The target is a bacterial non-canonical purine NTP pyrophosphatase: MKKVTFITGNQNKADYLAKFLNHPIDHRKIDLDEIQSSDLKEIIEHKVREAYKKIKKPVIVEDVSLEFKALGGLPGPFIRFFVDNMSLQSICSLLNGKDRTAMAKCAIGYFDGTTLKIFEKEAKGKIVKKPSGKNGWDWDKIFIHDGHAVTRASLDDIGYQKAYSMMKPLAKLKKFFKDNNL

The starting design is a 92-residue minibinder: MSKKEKSEKISKKIEKLIDEFVELLKSKKKDLKKIEKLYDKADKAKRKAKKIGDKDNVETLYAAEIAVLASISLILGIDGFEIVRRYRERRR

The predicted pose of the binder on its target:
């Protein structure tokens, strides 16, 4: 069984992934060069290759995108930059008087020096007018998944975990690990 | 004109500015000069909102500025932090 390193500063994400995969996952926080692109696939491929160059062991990376239909797909992969530089309320207010349809996307990249795989999942939803909820972090307080009536941050712990997983390609990643005897 | 009426005018300006921005993003050839003009329009409206104490529209216009700068970052291939720094220095 190969050890795989998840490049993240979030221990909870790493612990969850190890349990979900039933596989040893090391975790490291490493500063990686990021490219400027609206294409999440391009970003994750660059990111996972840079991570492998630094640790020379099987690695996975993750990145997310939040697209607003009324803003032509922005912020997209820039969502971290938005959250870090403005209030959640001001992000919501960009859509005043407009369609609030949004798409949450997650990409996970795997690279072991030979095999490169990129796994993607997306979930439709809407951006609220006012942030709500106390669970989770960041834009969890402004996004409602289709089929839900409240933000991810407004769900209890069980509901939050289920909704959070709706946009993550974990089943595809687990299948890949199983099929390749990882 | 009352403060409420001035704030409502600014809110309508913001909605129109964002519509114009999205139309520019839909074109096959991105017109950088027109997108930069939208940044200037947002900044001018933000100064008007500040003058009348319209804190909500100041915040929204700041977010609109960042959205415009993100598109400029993509067009030029320049880091978003660097783009923000460049445009703040232009304003001085």
């Amino acid at each position: 069984m190969k050890k795989v390193t998840f490049i993240t500063g979030n221990q909870n994400k790493a612990d969850y992934l190890a349990k979900f995969l039933n596989h040893p996952i090391d975790h490291r926080k490493i500063d990686l060069d990021e490219i400027q692109s609206s294409d999440l696939k391009e970003i994750i491929e660059h990111k996972v290759r840079e991570a492998y160059k630094k640790i020379k062991k099987p690695v996975i990376v993750e990145d997310v995108s939040l697209e607003f239909k009324a803003l032509g797909g922005l912020p997209g992969p820039f969502i971290r930059f938005f959250v870090d530089n403005m209030s959640l309320q001001s992000i919501c207010s960009l859509l005043n008087g407009k369609d609030r349809t949004a798409m949450a996307k997650c990409a996970i990249g795997y690279f072991d020096g030979t095999t490169l795989k990129i796994f993607e999942k997306e979930a439709k939803g809407k951006i609220v007018k006012k942030p709500s909820g106390k669970n989770g972090w960041d834009w969890d307080k402004i996004f409602i998944h289709d089929g839900h009536a409240v933000t991810r941050a407004s769900l209890d712990d069980i509901g939050y975990q289920k909704a959070y997983s709706m946009m993550k390609p974990l089943a595809k990643l687990k299948k890949f690990f199983k099929d390749n005897n990882l | 004109m009352s403060k409420k009426e001035k704030s409502e005018k600014i809110s309508k300006k913001i909605e129109k500015l964002i519509d114009e921005f999205v139309e520019l993003l839909k074109s096959k050839k991105k017109d950088l000069k027109k997108i930069e003009k939208l940044y200037d329009k947002a900044d001018k409206a933000k100064r008007k909102a500040k003058k009348i104490g319209d804190k909500d529209n100041v915040e929204t216009l700041y977010a609109a500025e960042i959205a415009v700068l993100a598109s400029i970052s993509l067009i030029l291939g320049i880091d978003g932090f660097e783009i923000v720094r460049r445009y703040r220095e232009r304003r001085r």

The site on the target has a hydrophobic middle, made of Leu71, Leu74, Phe78, Phe81, Phe82, Met86 and Leu94, bordered by polar residues such as Gln36, Ser87, Ser93 and Lys98. The binder meets it with helices 1, 3 and 4. All structures and outcomes here are computed rather than measured, so they may be mistaken. Each trial makes one change to the incumbent, the best design so far.

On binder helix 3, Glu59 hydrogen-bonds to target Ser87. How would you rate E59Y? Very harmful, by prediction. The variant has no reliable placement on the target, so the cause is uncertain, but a bulky ring may fit poorly where a flexible carboxylate meets the polar border.

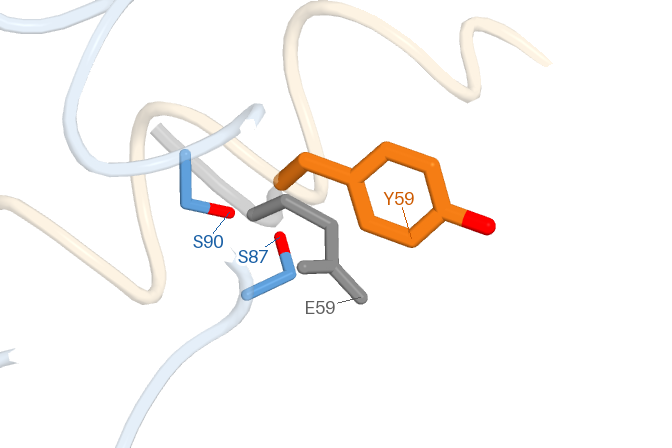
E59Y beside target Ser87 and Ser90, with the old side chain gray, the new one orange and target residues blue. Here and below, any dashes link polar atoms that lie close in one sampled model; the description keeps to bonds found in a majority of the models.

Next door, binder Thr60 rests against target Ser93. Would T60L outcompete the incumbent? No, it is expected to lose. Leucine keeps that contact and adds target Leu94, while binder Leu74 parts from target Ser37. The local gain may come with a shift in how the helix sits.

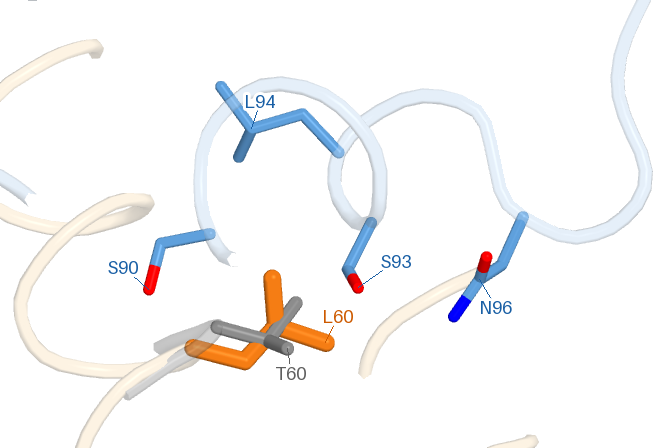
T60L with target Ser90, Ser93, Leu94 and Asn96.

Ala63, also on binder helix 3, nestles among target Met86, Ser90 and Leu94. Is A63L deleterious to binding? Yes, severely so in the prediction. No dependable complex emerges, which suggests that a space suited to a methyl group cannot take leucine.

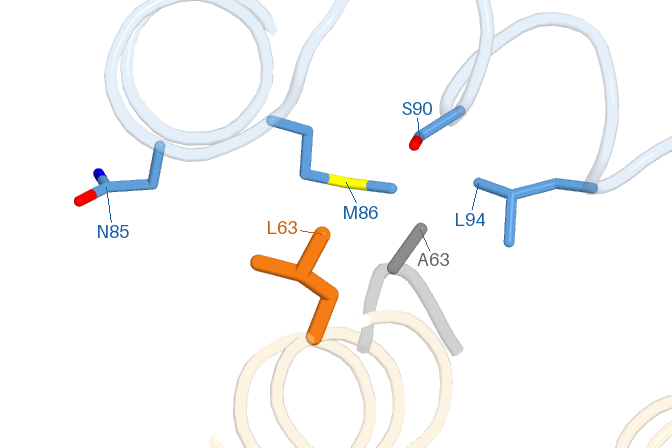
A63L with target Asn85, Met86, Ser90 and Leu94.

On binder helix 1, Leu25 touches target Leu74. Is L25Y a good idea or a bad one? A good one: predicted affinity rises, and this variant becomes the incumbent. Tyrosine touches the same leucine, while binder Ala67 loses target Phe82. These contacts do not explain the gain, though a longer side chain with a polar tip may suit this spot.

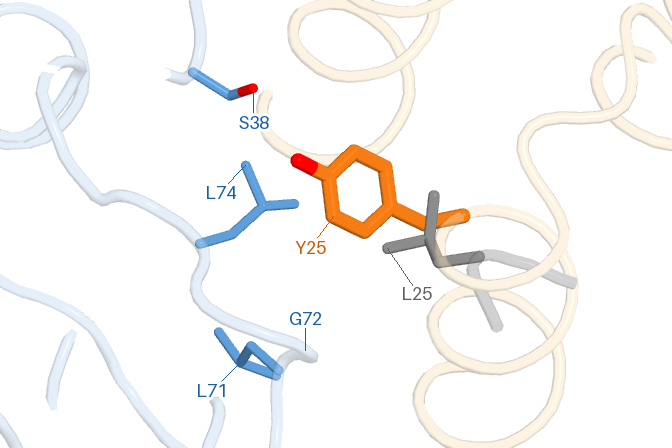
L25Y with target Ser38, Leu71, Gly72 and Leu74.

Asp19 of binder helix 1 forms a salt bridge with target Lys98. How does D19W rate? Very harmful to modelled binding. The variant cannot be placed with confidence. Tryptophan removes the negative charge that pairs with the lysine, and its bulk probably adds to the damage.

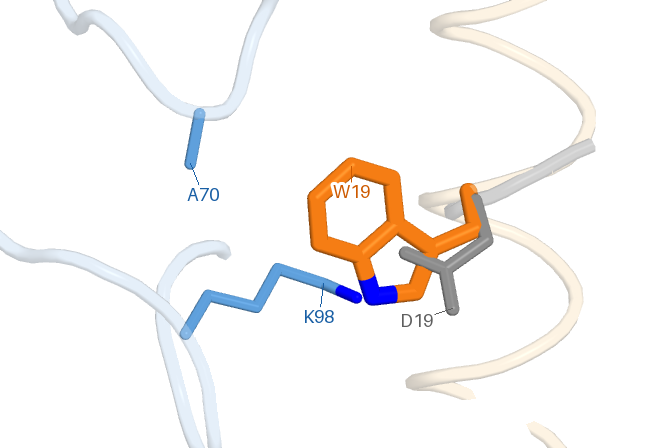
D19W laid onto the earlier design's pose, with target Ala70 and Lys98.

The binder's own Leu74, on helix 3, lies against target Ser37, Ser38 and Phe78. Would L74F beat the incumbent? Plausibly not; they are predicted to be evenly matched, and leucine stays. The ring keeps target Phe78 and trades the serines for target Phe81, while binder Ala67 regains target Phe82. Gains and losses may cancel.

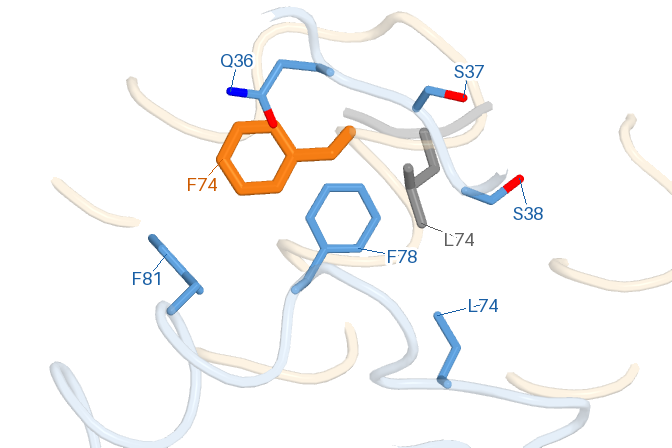
L74F with target Ser37, Ser38, Phe78 and Phe81.

With Tyr25 in the binder, its Ala63 still sits among target Met86, Ser90 and Leu94. Is A63L deleterious in this setting? Yes, predicted binding again falls steeply. Once more there is no trustworthy pose, consistent with crowding that a change on another helix cannot relieve.

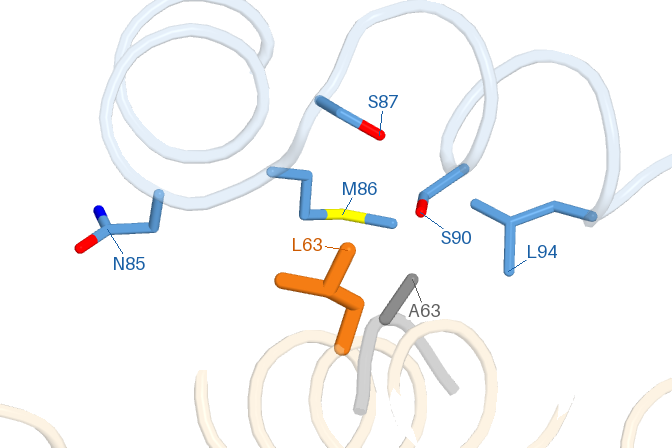
A63L with target Met86, Ser87, Ser90 and Leu94.

On helix 4, the binder's Phe81 meets the target's Phe81. Good idea or bad to try F81K? Good: computed affinity rises, and the change joins L25Y in the incumbent. Lysine makes no lasting contact with the target, so the interface offers no direct explanation. Perhaps this position is better served by a solvent-friendly residue that favors a helix.

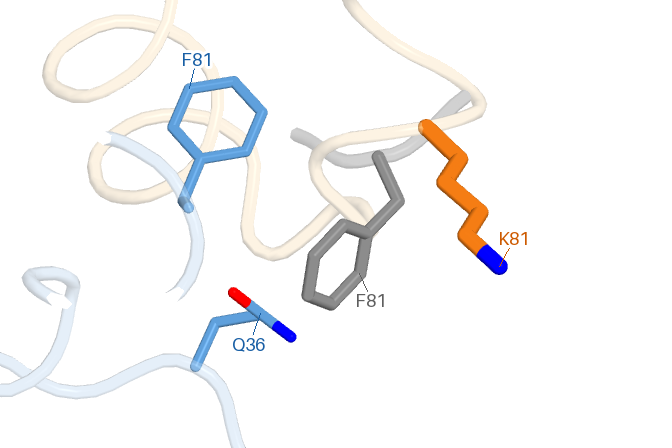
F81K with target Gln36 and Phe81.

Asp79, in a binder loop, only grazes target Gln36. What rating does D79S deserve? Neutral, according to the prediction, and it is not kept. Serine has the same faint contact, suggesting that the charge contributes little here.

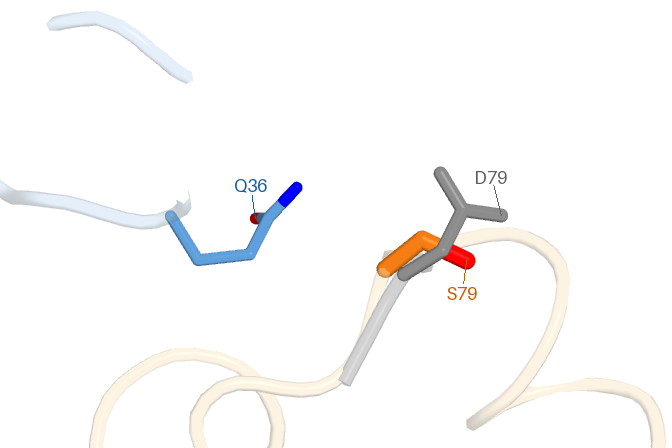
D79S beside target Gln36.

Binder Tyr25 leans on target Leu74. Would Y25K win the target from the incumbent? Probably not; the computed result is about even, so tyrosine stays. Lysine touches target Gly72 and Leu74, while binder Lys26 loses its contact with that glycine. An aromatic ring thus seems unnecessary, perhaps because lysine also offers a nonpolar stem and a polar end.

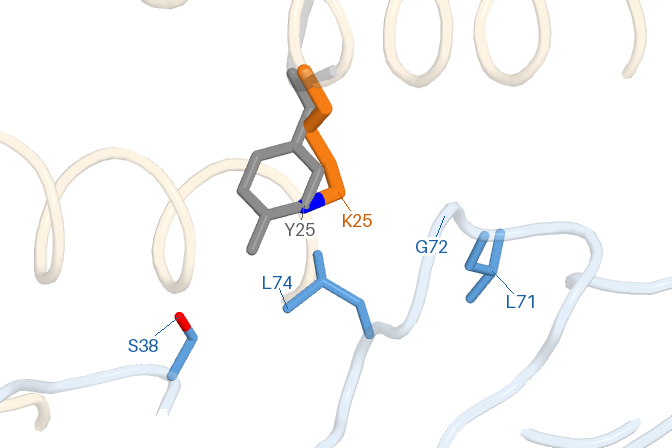
Y25K with target Ser38, Leu71, Gly72 and Leu74.

Val22 of binder helix 1 fits against target Leu71. Does V22M hurt binding? Yes, the predicted loss is large. Methionine gives up that leucine and merely brushes target Gly72, which binder Lys26 no longer touches. Compact, branched valine probably fills a space that the longer chain cannot settle into.

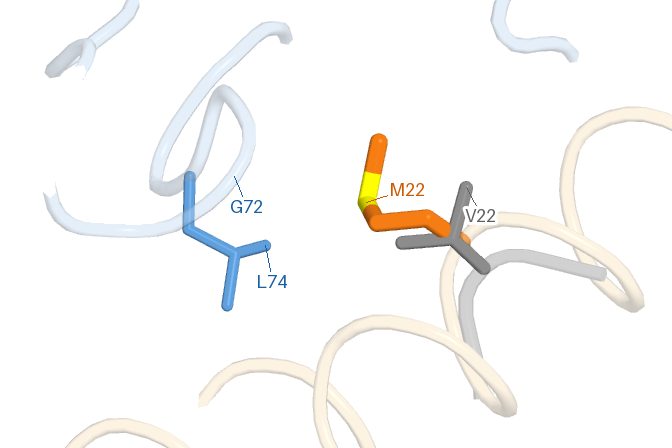
V22M with the old binder laid onto the new pose, beside target Gly72 and Leu74.

Back in the loop, binder Asp79 skims target Gln36. Is D79A a good move or a bad one? Neither, really: modelled binding holds steady, and the incumbent stands. Alanine is just as marginal a contact, so the target seems indifferent among the acidic, polar and nonpolar side chains tried here.

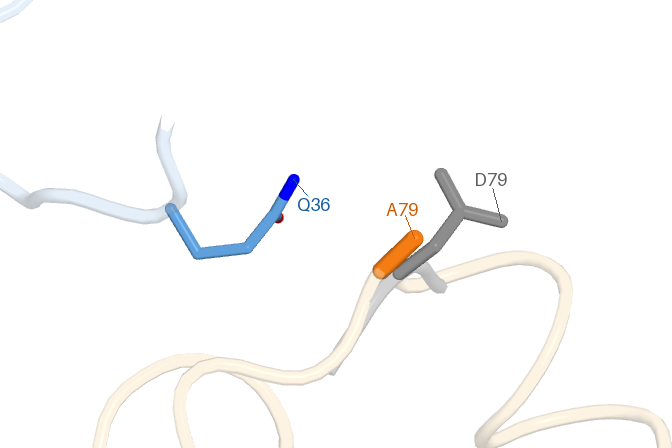
D79A beside target Gln36.

Val84 on binder helix 4 contacts target Phe81. How would you judge V84M? Most likely neutral for predicted binding, so valine remains. Methionine meets the same ring and finds no new partner, so its extra length apparently buys nothing.

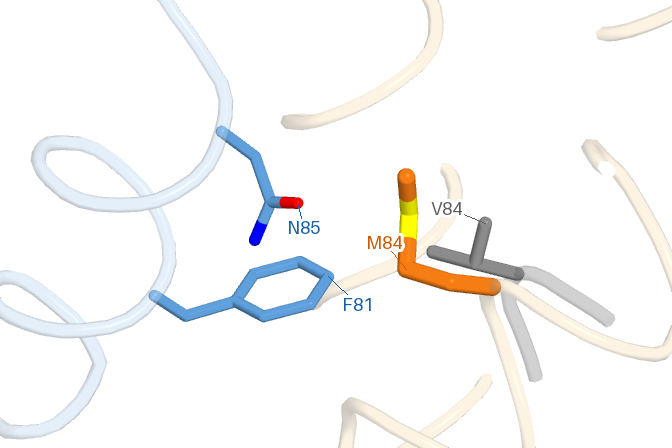
V84M with target Phe81 and Asn85.

Binder Thr60 still rests on target Ser93. Would T60L outcompete an incumbent that now carries L25Y/F81K? No, this time they look evenly matched in the prediction, and threonine stays. Leucine again adds target Leu94, but binder Glu15 loses its backbone hydrogen bond with target Lys98. In both settings, the added packing seems to carry a cost elsewhere.

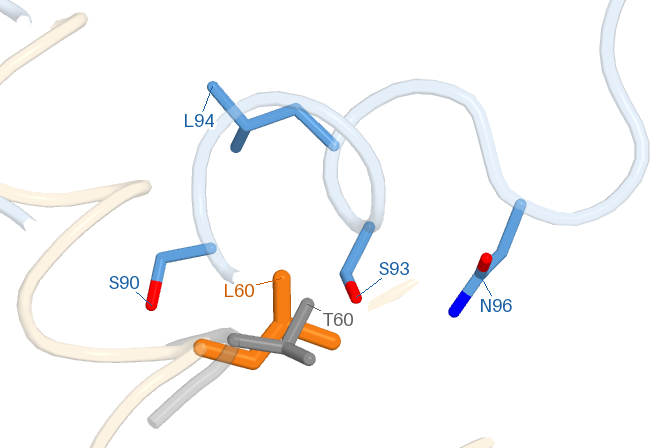
T60L with target Ser90, Ser93, Leu94 and Asn96.

Binder Asp19 remains paired with target Lys98. Is D19Q detrimental? Yes, binding is expected to weaken. Glutamine holds no stable target contact, and the backbone hydrogen bond between binder Glu15 and that lysine also goes, although binder Glu59 gains a hydrogen bond to target Ser90. Together with D19W, this points to the value of the negative charge.

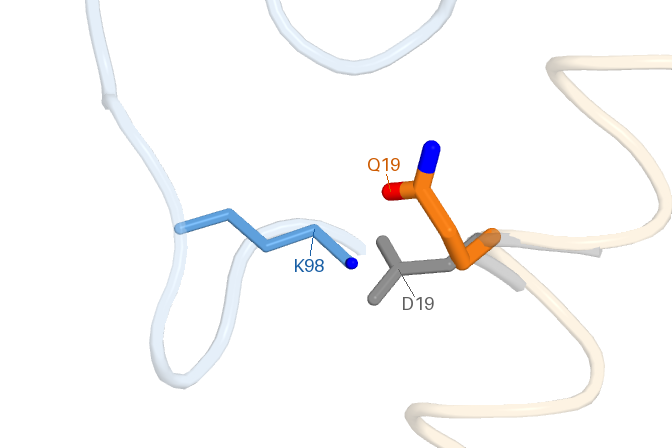
D19Q beside target Lys98.

Gly80, at the start of binder helix 4, scarcely reaches target Phe81. What about G80L, good idea or bad? Good: predicted affinity rises, and the change is carried forward. Leucine lies against target Phe78 and Phe81, probably covering hydrophobic surface that glycine leaves open. Elsewhere, binder Tyr25, Glu59 and Ile66 pick up target Gly72, Ser87 and Phe82, respectively, while binder Ala63, Ile66 and Ala70 let go of target Met86, Asn85 and Phe81.

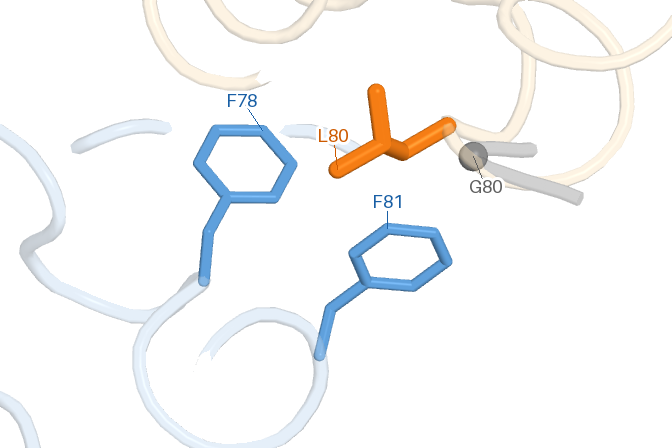
G80L with target Phe78 and Phe81.

Ser73 of binder helix 3 hydrogen-bonds to target Gln36 and touches target Phe78. Is S73I deleterious? Yes, strongly so by prediction, and it is dropped. Isoleucine touches both residues but cannot make the hydrogen bond. Distant contacts also rearrange: binder Ala63 and Ile66 regain target Met86 and Asn85, while binder Glu15, Lys26 and Glu59 lose target Asn96, Gly72 and Ser87. A small hydroxyl-bearing side chain may help seat the whole binder.

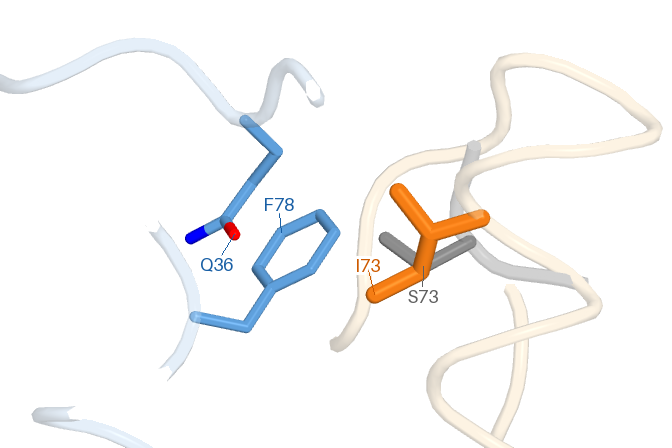
S73I with target Gln36 and Phe78.

The best design overall carries L25Y/G80L/F81K and is predicted to bind far better than the start: MSKKEKSEKISKKIEKLIDEFVELYKSKKKDLKKIEKLYDKADKAKRKAKKIGDKDNVETLYAAEIAVLASISLILGIDLKEIVRRYRERRR

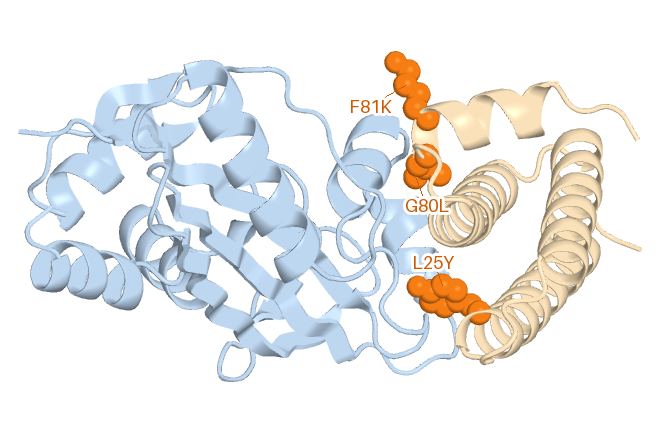
The whole complex, with the target pale blue, the binder pale orange and the side chains that differ from the start as orange spheres.

The predictions favor a binder that covers this target's hydrophobic middle with closely fitted side chains. Binder Ile66, Ala67, Ala70, Leu74, Leu80 and Val84 cover the target's three phenylalanines at the site, with leucine preferred to glycine at position 80. On helix 1, binder Ile18, Phe21 and Val22 meet the target's leucines. Binder position 25 does well with a long, polar-tipped residue such as tyrosine or lysine, and position 81 does better with lysine than with phenylalanine.

Around the border, the predictions favor keeping binder Asp19 for target Lys98, binder Glu59 for target Ser87 and binder Ser73 for target Gln36. They argue against putting bulky hydrophobic residues in place of these polar partners, removing the charge of binder Asp19, or enlarging binder Val22 or Ala63. Leucine at binder position 60 is neutral at best, while positions 74, 79 and 84 tolerate the changes tried without any expected gain.